User: An aspartate on a helix, cradled by a nanobody loop, marks this site on an HTH HARE-type domain-containing protein.

The target sequence is: MVKSPEPSIEPGIHSSKVTERINATALELLKKHANGLRWSELVSMIMDSDPAFHPKTVNGCVWKLVEKYPDRVYKPSKGIFRLLEYK

The starting nanobody is: QGQLVESGGGLVQPGGSLRLSCADAGSSFGLILMGWYRQAPGKERELVARISSRGVILYADFVKGRFTISRDNAKSTLYLQMNSLKPEDTAMYYCAKYWFLDDGSVEGYWGQGTRVTVSA

Structure prediction before any mutation:
Amino acid sequence: MVKSPEPSIEPGIHSSKVTERINATALELLKKHANGLRWSELVSMIMDSDPAFHPKTVNGCVWKLVEKYPDRVYKPSKGIFRLLEYK
Amino acid sequence: QGQLVESGGGLVQPGGSLRLSCADAGSSFGLILMGWYRQAPGKERELVARISSRGVILYADFVKGRFTISRDNAKSTLYLQMNSLKPEDTAMYYCAKYWFLDDGSVEGYWGQGTRVTVSA
């Protein structure tokens, strides 16, 4: 089995406008999924919303989601995100 | 191993067409991004096109409508239809798939590549 070398993914674009759009999309998706979303699902759905989002930037935004919105988002278990309003 | 096998490369004259295929012997998950990348001698590998499991597509600017990416989920195969080929399209073409894991990491595989040569 070939161990996955980290593929050379396009470098992320970091800007406050892109980050704000990614975070807004993440919150919208979590609102639509009351039982929460897995990390992999959340990133994939954000990427589907705008294919011009860079995968590395999206993943980084998801990494910081609870830190940025501690009053709105929590992790009910490792790798799952959920809105606090559904707790 | 989770292998991606490219085929369909070859020698073609300018203005010609080729269809590249990438067979994915591994299991498909609905969260996979797949794409075509190319590398000309002395240059860095660059994105040509990518497609999500839900069919959302991004093309590099240099494609300018000449190439079409598609996937056939029933055959676990990714395609790149290349039309109006130019000498600057000469490169090794690689298929890749990658996905995001629930611990925040990214995994992926490259194929071995198929050579495309565009010359008179």

How do they meet?

Advisor: All the structures and binding effects here are computed predictions, not measurements. Numbering runs sequentially along each chain, not by an antibody scheme.

That aspartate is the target's Asp48, met by Ser52, Arg54 and Val56 in the binder's CDR2 loop. In CDR3, Tyr98 and Phe100 rest against target Pro55, while Asp102 pairs with target Arg38.

User: What does G108D do?

Advisor: It is predicted to bind far better than the start. Gly108, in CDR3, only grazes target Ser4, whereas aspartate forms a salt bridge with target Lys56. Pairing those opposite charges probably helps, and replacing flexible glycine may also steady the loop. G108D is carried forward.

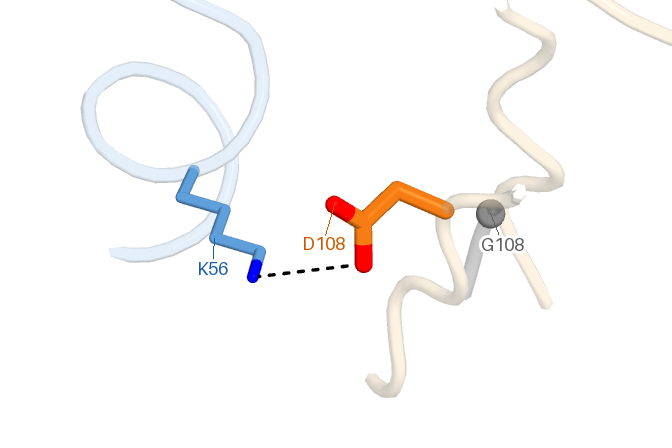
G108D near target Lys56, with the old binder laid onto the new pose, the old residue gray, the new one orange and the target blue. In every panel, a dashed line is a polar contact in that particular model; the text counts only contacts that most of the models share.

User: What about adding L31T and V106I?

Advisor: This variant is more likely to bind, by the model, and becomes the best design so far. Position 31 in CDR1 has no stable contact before or after. In CDR3, Val106 lies against target Asn59, while the longer isoleucine meets Pro55, a suitable nonpolar partner. Neither mutation can be credited separately.

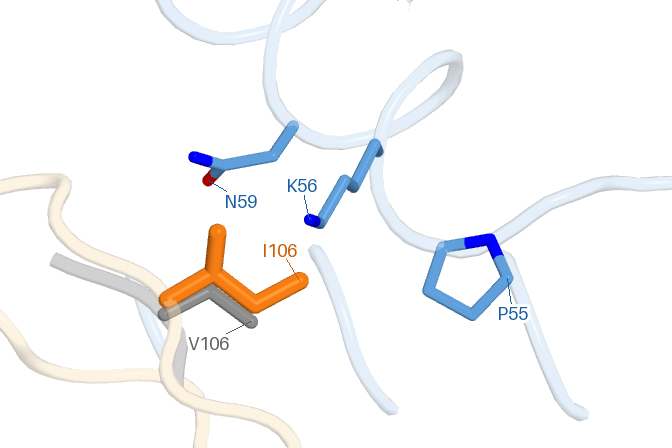
V106I with target Pro55, Lys56 and Asn59, the old binder overlaid on the new pose.

User: How do I32L and L33F fare?

Advisor: The pair is predicted to bind worse and is dropped. Both sit in CDR1, where position 32 makes no lasting contact either way. Leu33 touches target Met47, and phenylalanine reaches Ser44 and Asp48 too, but binder Arg54 and Phe100 lose their respective contacts with target Met45 and Ser44. The ring may crowd its neighbours.

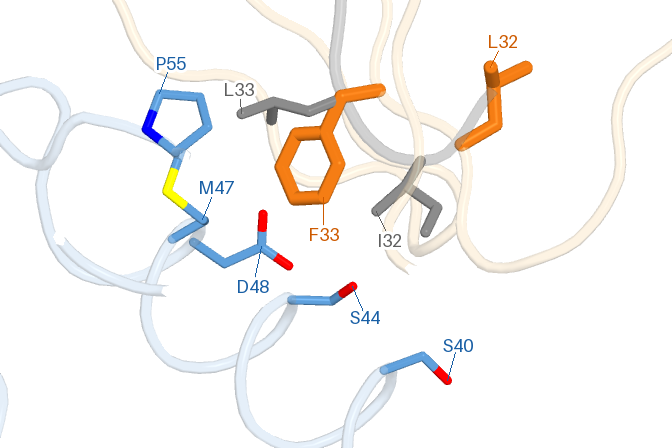
L33F and I32L with target Ser40, Ser44, Met47, Asp48 and Pro55.

User: And D108G alone?

Advisor: By the model, it is far less likely to bind, so Asp108 stays. In the best design so far, the aspartate only brushes target Lys56, and glycine has no stable partner. So faint a contact hardly explains the large drop; longer-range attraction or loop stiffness may contribute.

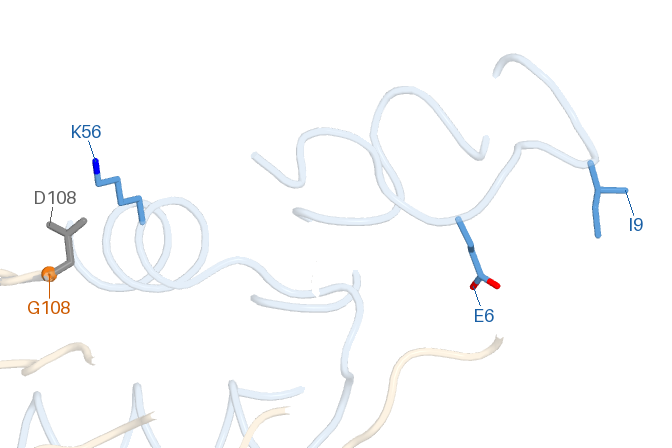
D108G with target Glu6, Ile9 and Lys56.

User: What if I32L accompanies D108G?

Advisor: That variant is predicted to bind far worse and is set aside. The binder shifts, bringing Leu32 onto target Ser44 and Gly108 into a backbone hydrogen bond with target Ser4. The framework gains contacts too, but binder Arg50 loses hydrogen bonds to target Met47 and Asp50. The new contacts apparently cannot offset the losses.

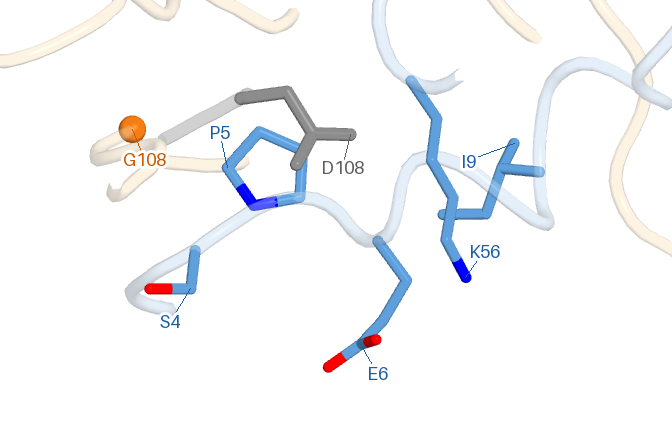
D108G with target Ser4, Pro5, Glu6, Ile9 and Lys56.

User: And D102S with D108G?

Advisor: The model makes this one far less likely to bind, and it is not kept. Serine removes the charge that pairs binder Asp102 with target Arg38, and might miss the hydrogen bonds to Ser40. No reliable pose emerges to check this, and D108G alone is already costly.

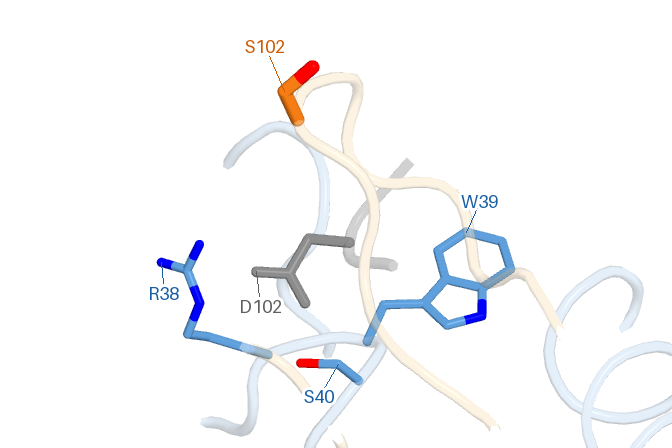
D102S with target Arg38, Trp39 and Ser40, the variant laid onto the earlier design's pose.

User: What happens with R50K and D108K?

Advisor: The variant is predicted to bind far worse and is discarded. Arg50, in CDR2, hydrogen-bonds to the target backbone at Met47, Asp50, Pro51 and Phe53. Lysine lacks arginine's broad fan of hydrogen-bond donors, and Lys108 could repel target Lys56. Both ideas are inferences, since the variant's placement is uncertain.

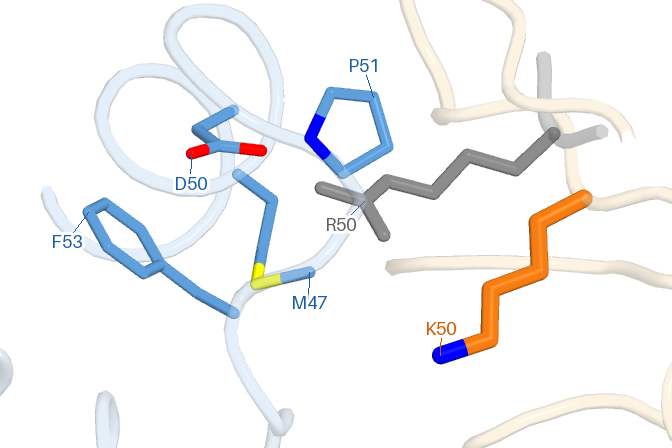
R50K with target Met47, Asp50, Pro51 and Phe53.

User: How about F29E with I32L?

Advisor: This is predicted to bind better, making it the best design so far. Position 29 in CDR1 has no lasting contact as either residue. The pose shifts, and where Ile32 has no steady partner, Leu32 settles among target Val43, Ser44, Met47 and Pro55. Binder Leu33 leaves Met47, and Phe100 trades target Ser44 and Pro55 for Trp39. Leucine's shape plausibly suits this largely nonpolar patch, but I32L also appears in losing variants, and F29E may contribute.

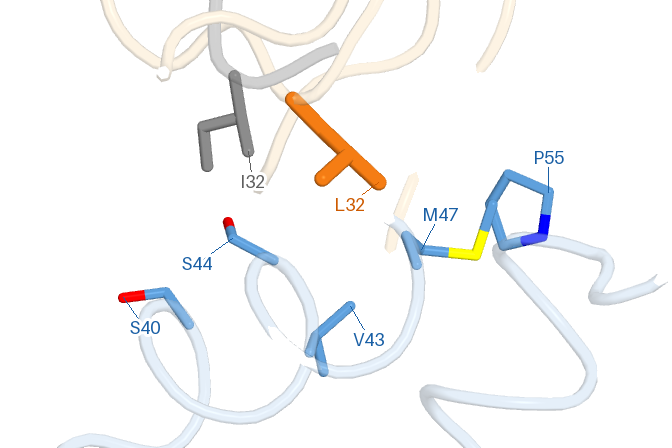
I32L with target Ser40, Val43, Ser44, Met47 and Pro55.

User: What does I106Y do from there?

Advisor: It leaves the nanobody far less likely to bind, by the model, so isoleucine stays. Ile106 sits against target Pro55 and Asn59, whereas tyrosine only skims them and Lys56. The binder moves, and Leu32 loses target Val43, Met47 and Pro55. The ring seems too bulky for this arrangement.

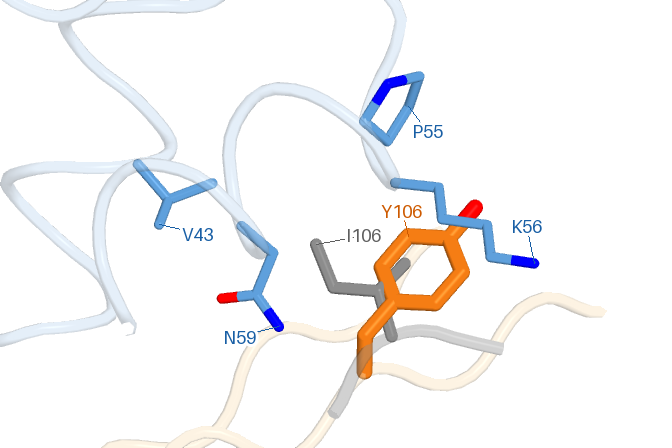
I106Y with target Val43, Pro55, Lys56 and Asn59.

User: And L58N with S105G?

Advisor: The pair is predicted to bind about as well, and is not adopted. Leu58, in CDR2, covers target Asp48, Asp50 and Pro51; asparagine keeps Pro51 and hydrogen-bonds to the Asp48 backbone, perhaps an even trade. Position 105 in CDR3 only grazes target Trp39 and Asn59 either way.

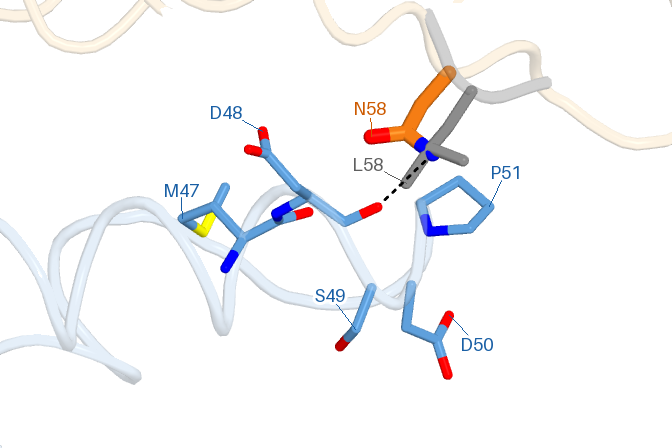
L58N with target Met47, Asp48, Ser49, Asp50 and Pro51.

User: What about L101V and S105W?

Advisor: By the model, binding is about equally likely, so nothing is carried forward. Either residue at CDR3 position 101 lightly touches target Trp39. Trp105 reaches Lys3 near the target's N-terminus, but binder Arg50 loses its hydrogen bond to target Phe53. Both mutated positions look peripheral.

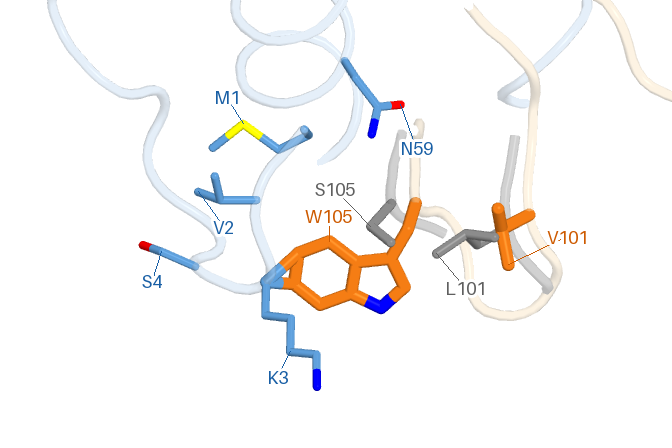
S105W and L101V with target Met1, Val2, Lys3, Ser4 and Asn59.

User: How do E107Q and D108E compare?

Advisor: Predicted binding is essentially unchanged, and the best design so far stands. Position 107 in CDR3 has no stable contact in either form. Glu108 keeps the salt bridge that Asp108 makes with target Lys56, suggesting that negative charge matters more here than side-chain length.

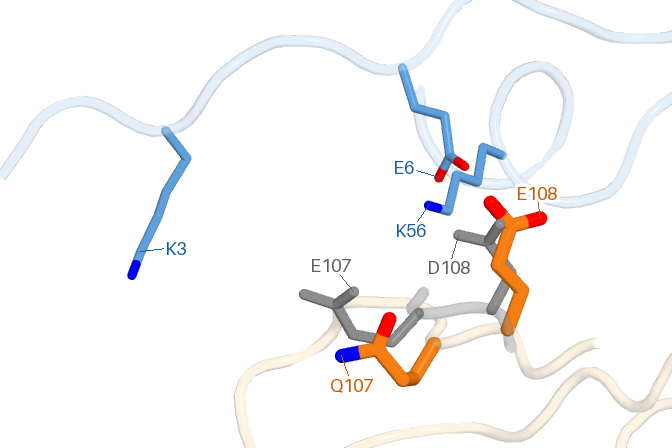
D108E and E107Q with target Lys3, Glu6 and Lys56.

User: And R50Q with Y98L?

Advisor: This variant is predicted to bind far worse and is dropped. Gln50 merely brushes target Met47 and Pro51, giving up arginine's hydrogen bonds to the backbone. Leu98 retains target Pro55 but loses tyrosine's packing and hydrogen bond with His54. The binder's Asp108 salt bridge also goes. Lost polar contacts are a likely cause, though either mutation could dominate.

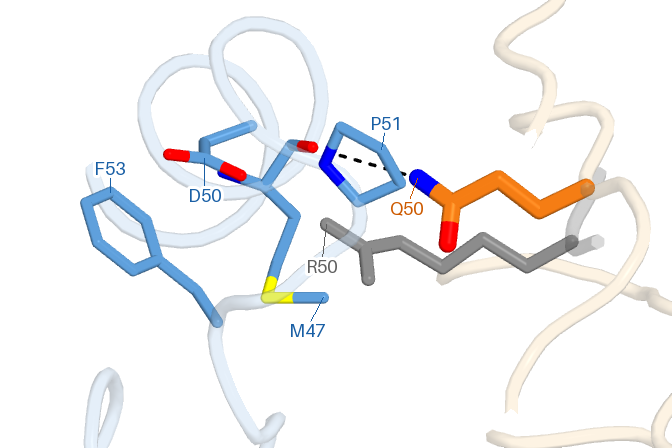
R50Q with target Met47, Asp50, Pro51 and Phe53.

User: What does S52H change?

Advisor: The variant is about as likely to bind, by the model, and serine stays. Histidine preserves serine's hydrogen bond to target Asp48 and adds contact with Met47, while binder Leu32 loses target Val43. Keeping that hydrogen bond may be what makes the larger residue acceptable.

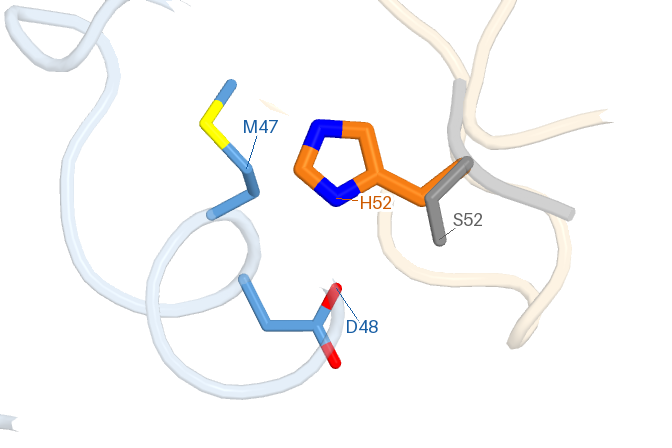
S52H with target Met47 and Asp48.

User: What about L58N with D108G?

Advisor: The combination is predicted to bind far worse and is not kept. Asn58 again bonds to the backbone of target Asp48, but Gly108 cannot pair with target Lys56, and binder Leu32 slips off its nonpolar partners. Given the earlier variants, D108G is the likelier cause.

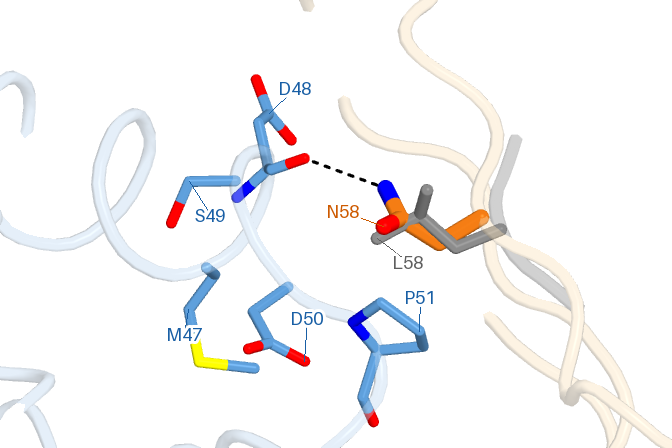
L58N with target Met47, Asp48, Ser49, Asp50 and Pro51.

User: And S52Y with Y59F?

Advisor: By the model, this variant is far less likely to bind, so both CDR2 mutations are dropped. Tyr52 abandons target Asp48, lying against Met47 and Pro51 and bonding to the latter's backbone. Phe59 loses tyrosine's faint touch on Pro51, and binder Arg50 loses its hydrogen bond to Met47. Tyrosine may be too long for position 52, though its effect is not isolated.

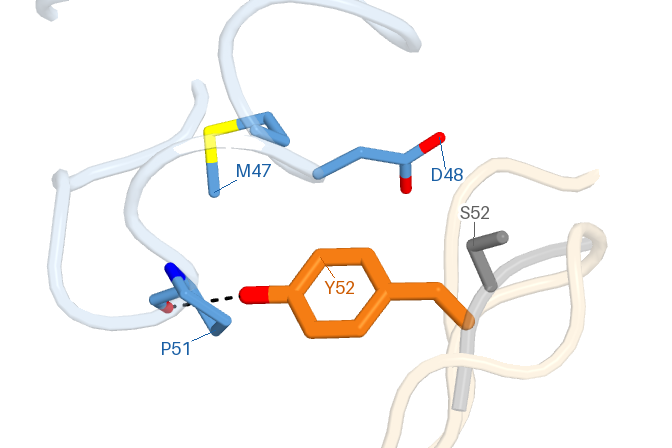
S52Y with target Met47, Asp48 and Pro51.

User: How do R54N and V56A fare?

Advisor: The pair is predicted to bind worse and is set aside. Arg54 lies against target Met45 and forms a salt bridge with Asp48; short, neutral asparagine does neither. Ala56 still touches Asp48, but binder Ser52 loses its hydrogen bond there. A looser hold on that aspartate probably explains the decline.

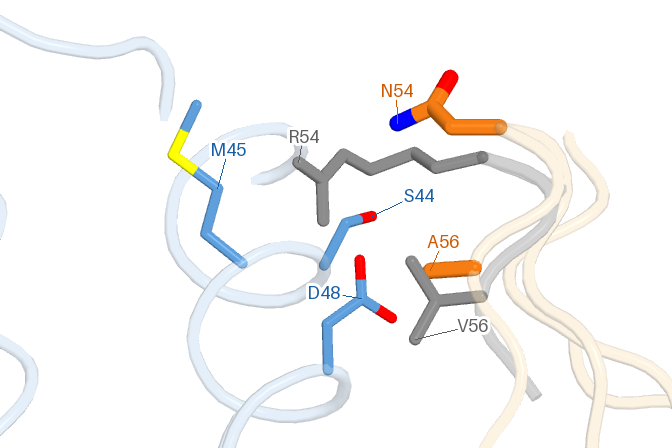
R54N and V56A with target Ser44, Met45 and Asp48.

User: What about V56K and I106L?

Advisor: This variant is less likely to bind, by the model, and is not adopted. The new lysine touches target Asp48 as valine does, without forming a salt bridge. Leu106 keeps target Pro55 and Asn59 and adds the target's Lys56, yet binder Leu32 loses Met47 and Pro55. Different branching at position 106 may disturb nearby packing, but the lysine could also be responsible.

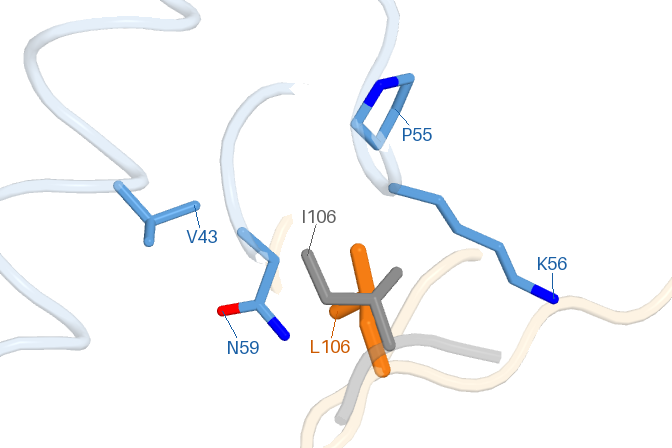
I106L with target Val43, Pro55, Lys56 and Asn59.

User: Which design is best overall?

Advisor: The one carrying F29E, L31T, I32L, V106I and G108D. It is predicted to bind far better than the start, with a confidently modelled interface.

Its sequence is: QGQLVESGGGLVQPGGSLRLSCADAGSSEGTLLMGWYRQAPGKERELVARISSRGVILYADFVKGRFTISRDNAKSTLYLQMNSLKPEDTAMYYCAKYWFLDDGSIEDYWGQGTRVTVSA

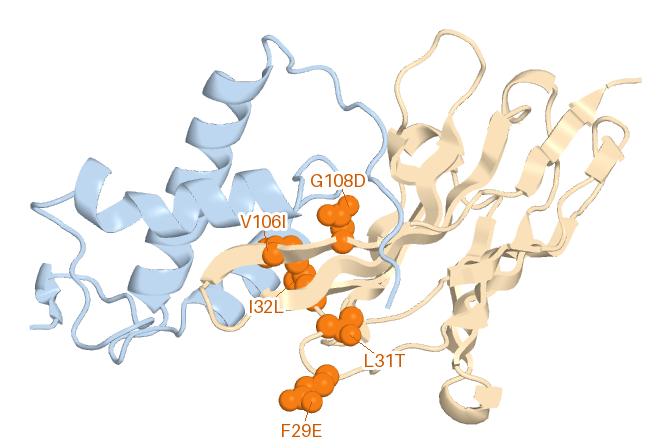
The whole final complex, with the target pale blue, the binder pale orange and the side chains that differ from the start as orange spheres.

User: So what does this target want from a binder?

Advisor: The predictions most clearly favor an acidic residue at binder position 108, facing target Lys56. Aspartate or glutamate appears to serve.

In CDR2, they favor Arg50 bonding to the target backbone at Met47, Asp50, Pro51 and Phe53. Around target Asp48, they favor positively charged Arg54 and a hydrogen-bonding serine or histidine at position 52.

For packing, they favor Leu32 on the target's Val43, Met47 and Pro55 patch, Ile106 against Pro55 and Asn59, and Tyr98 against His54 and Pro55. Support for positions 32, 50, 54 and 98 comes from paired mutations, so it is less certain. Binder positions 58, 101, 105 and 107 appear more tolerant.

The predictions argue against glycine at 108 and tyrosine at 106, and more tentatively against lysine at 108, phenylalanine at 33 and tyrosine at 52. Extra contacts do not seem to pay when they displace the existing hydrogen bonds and close nonpolar fit.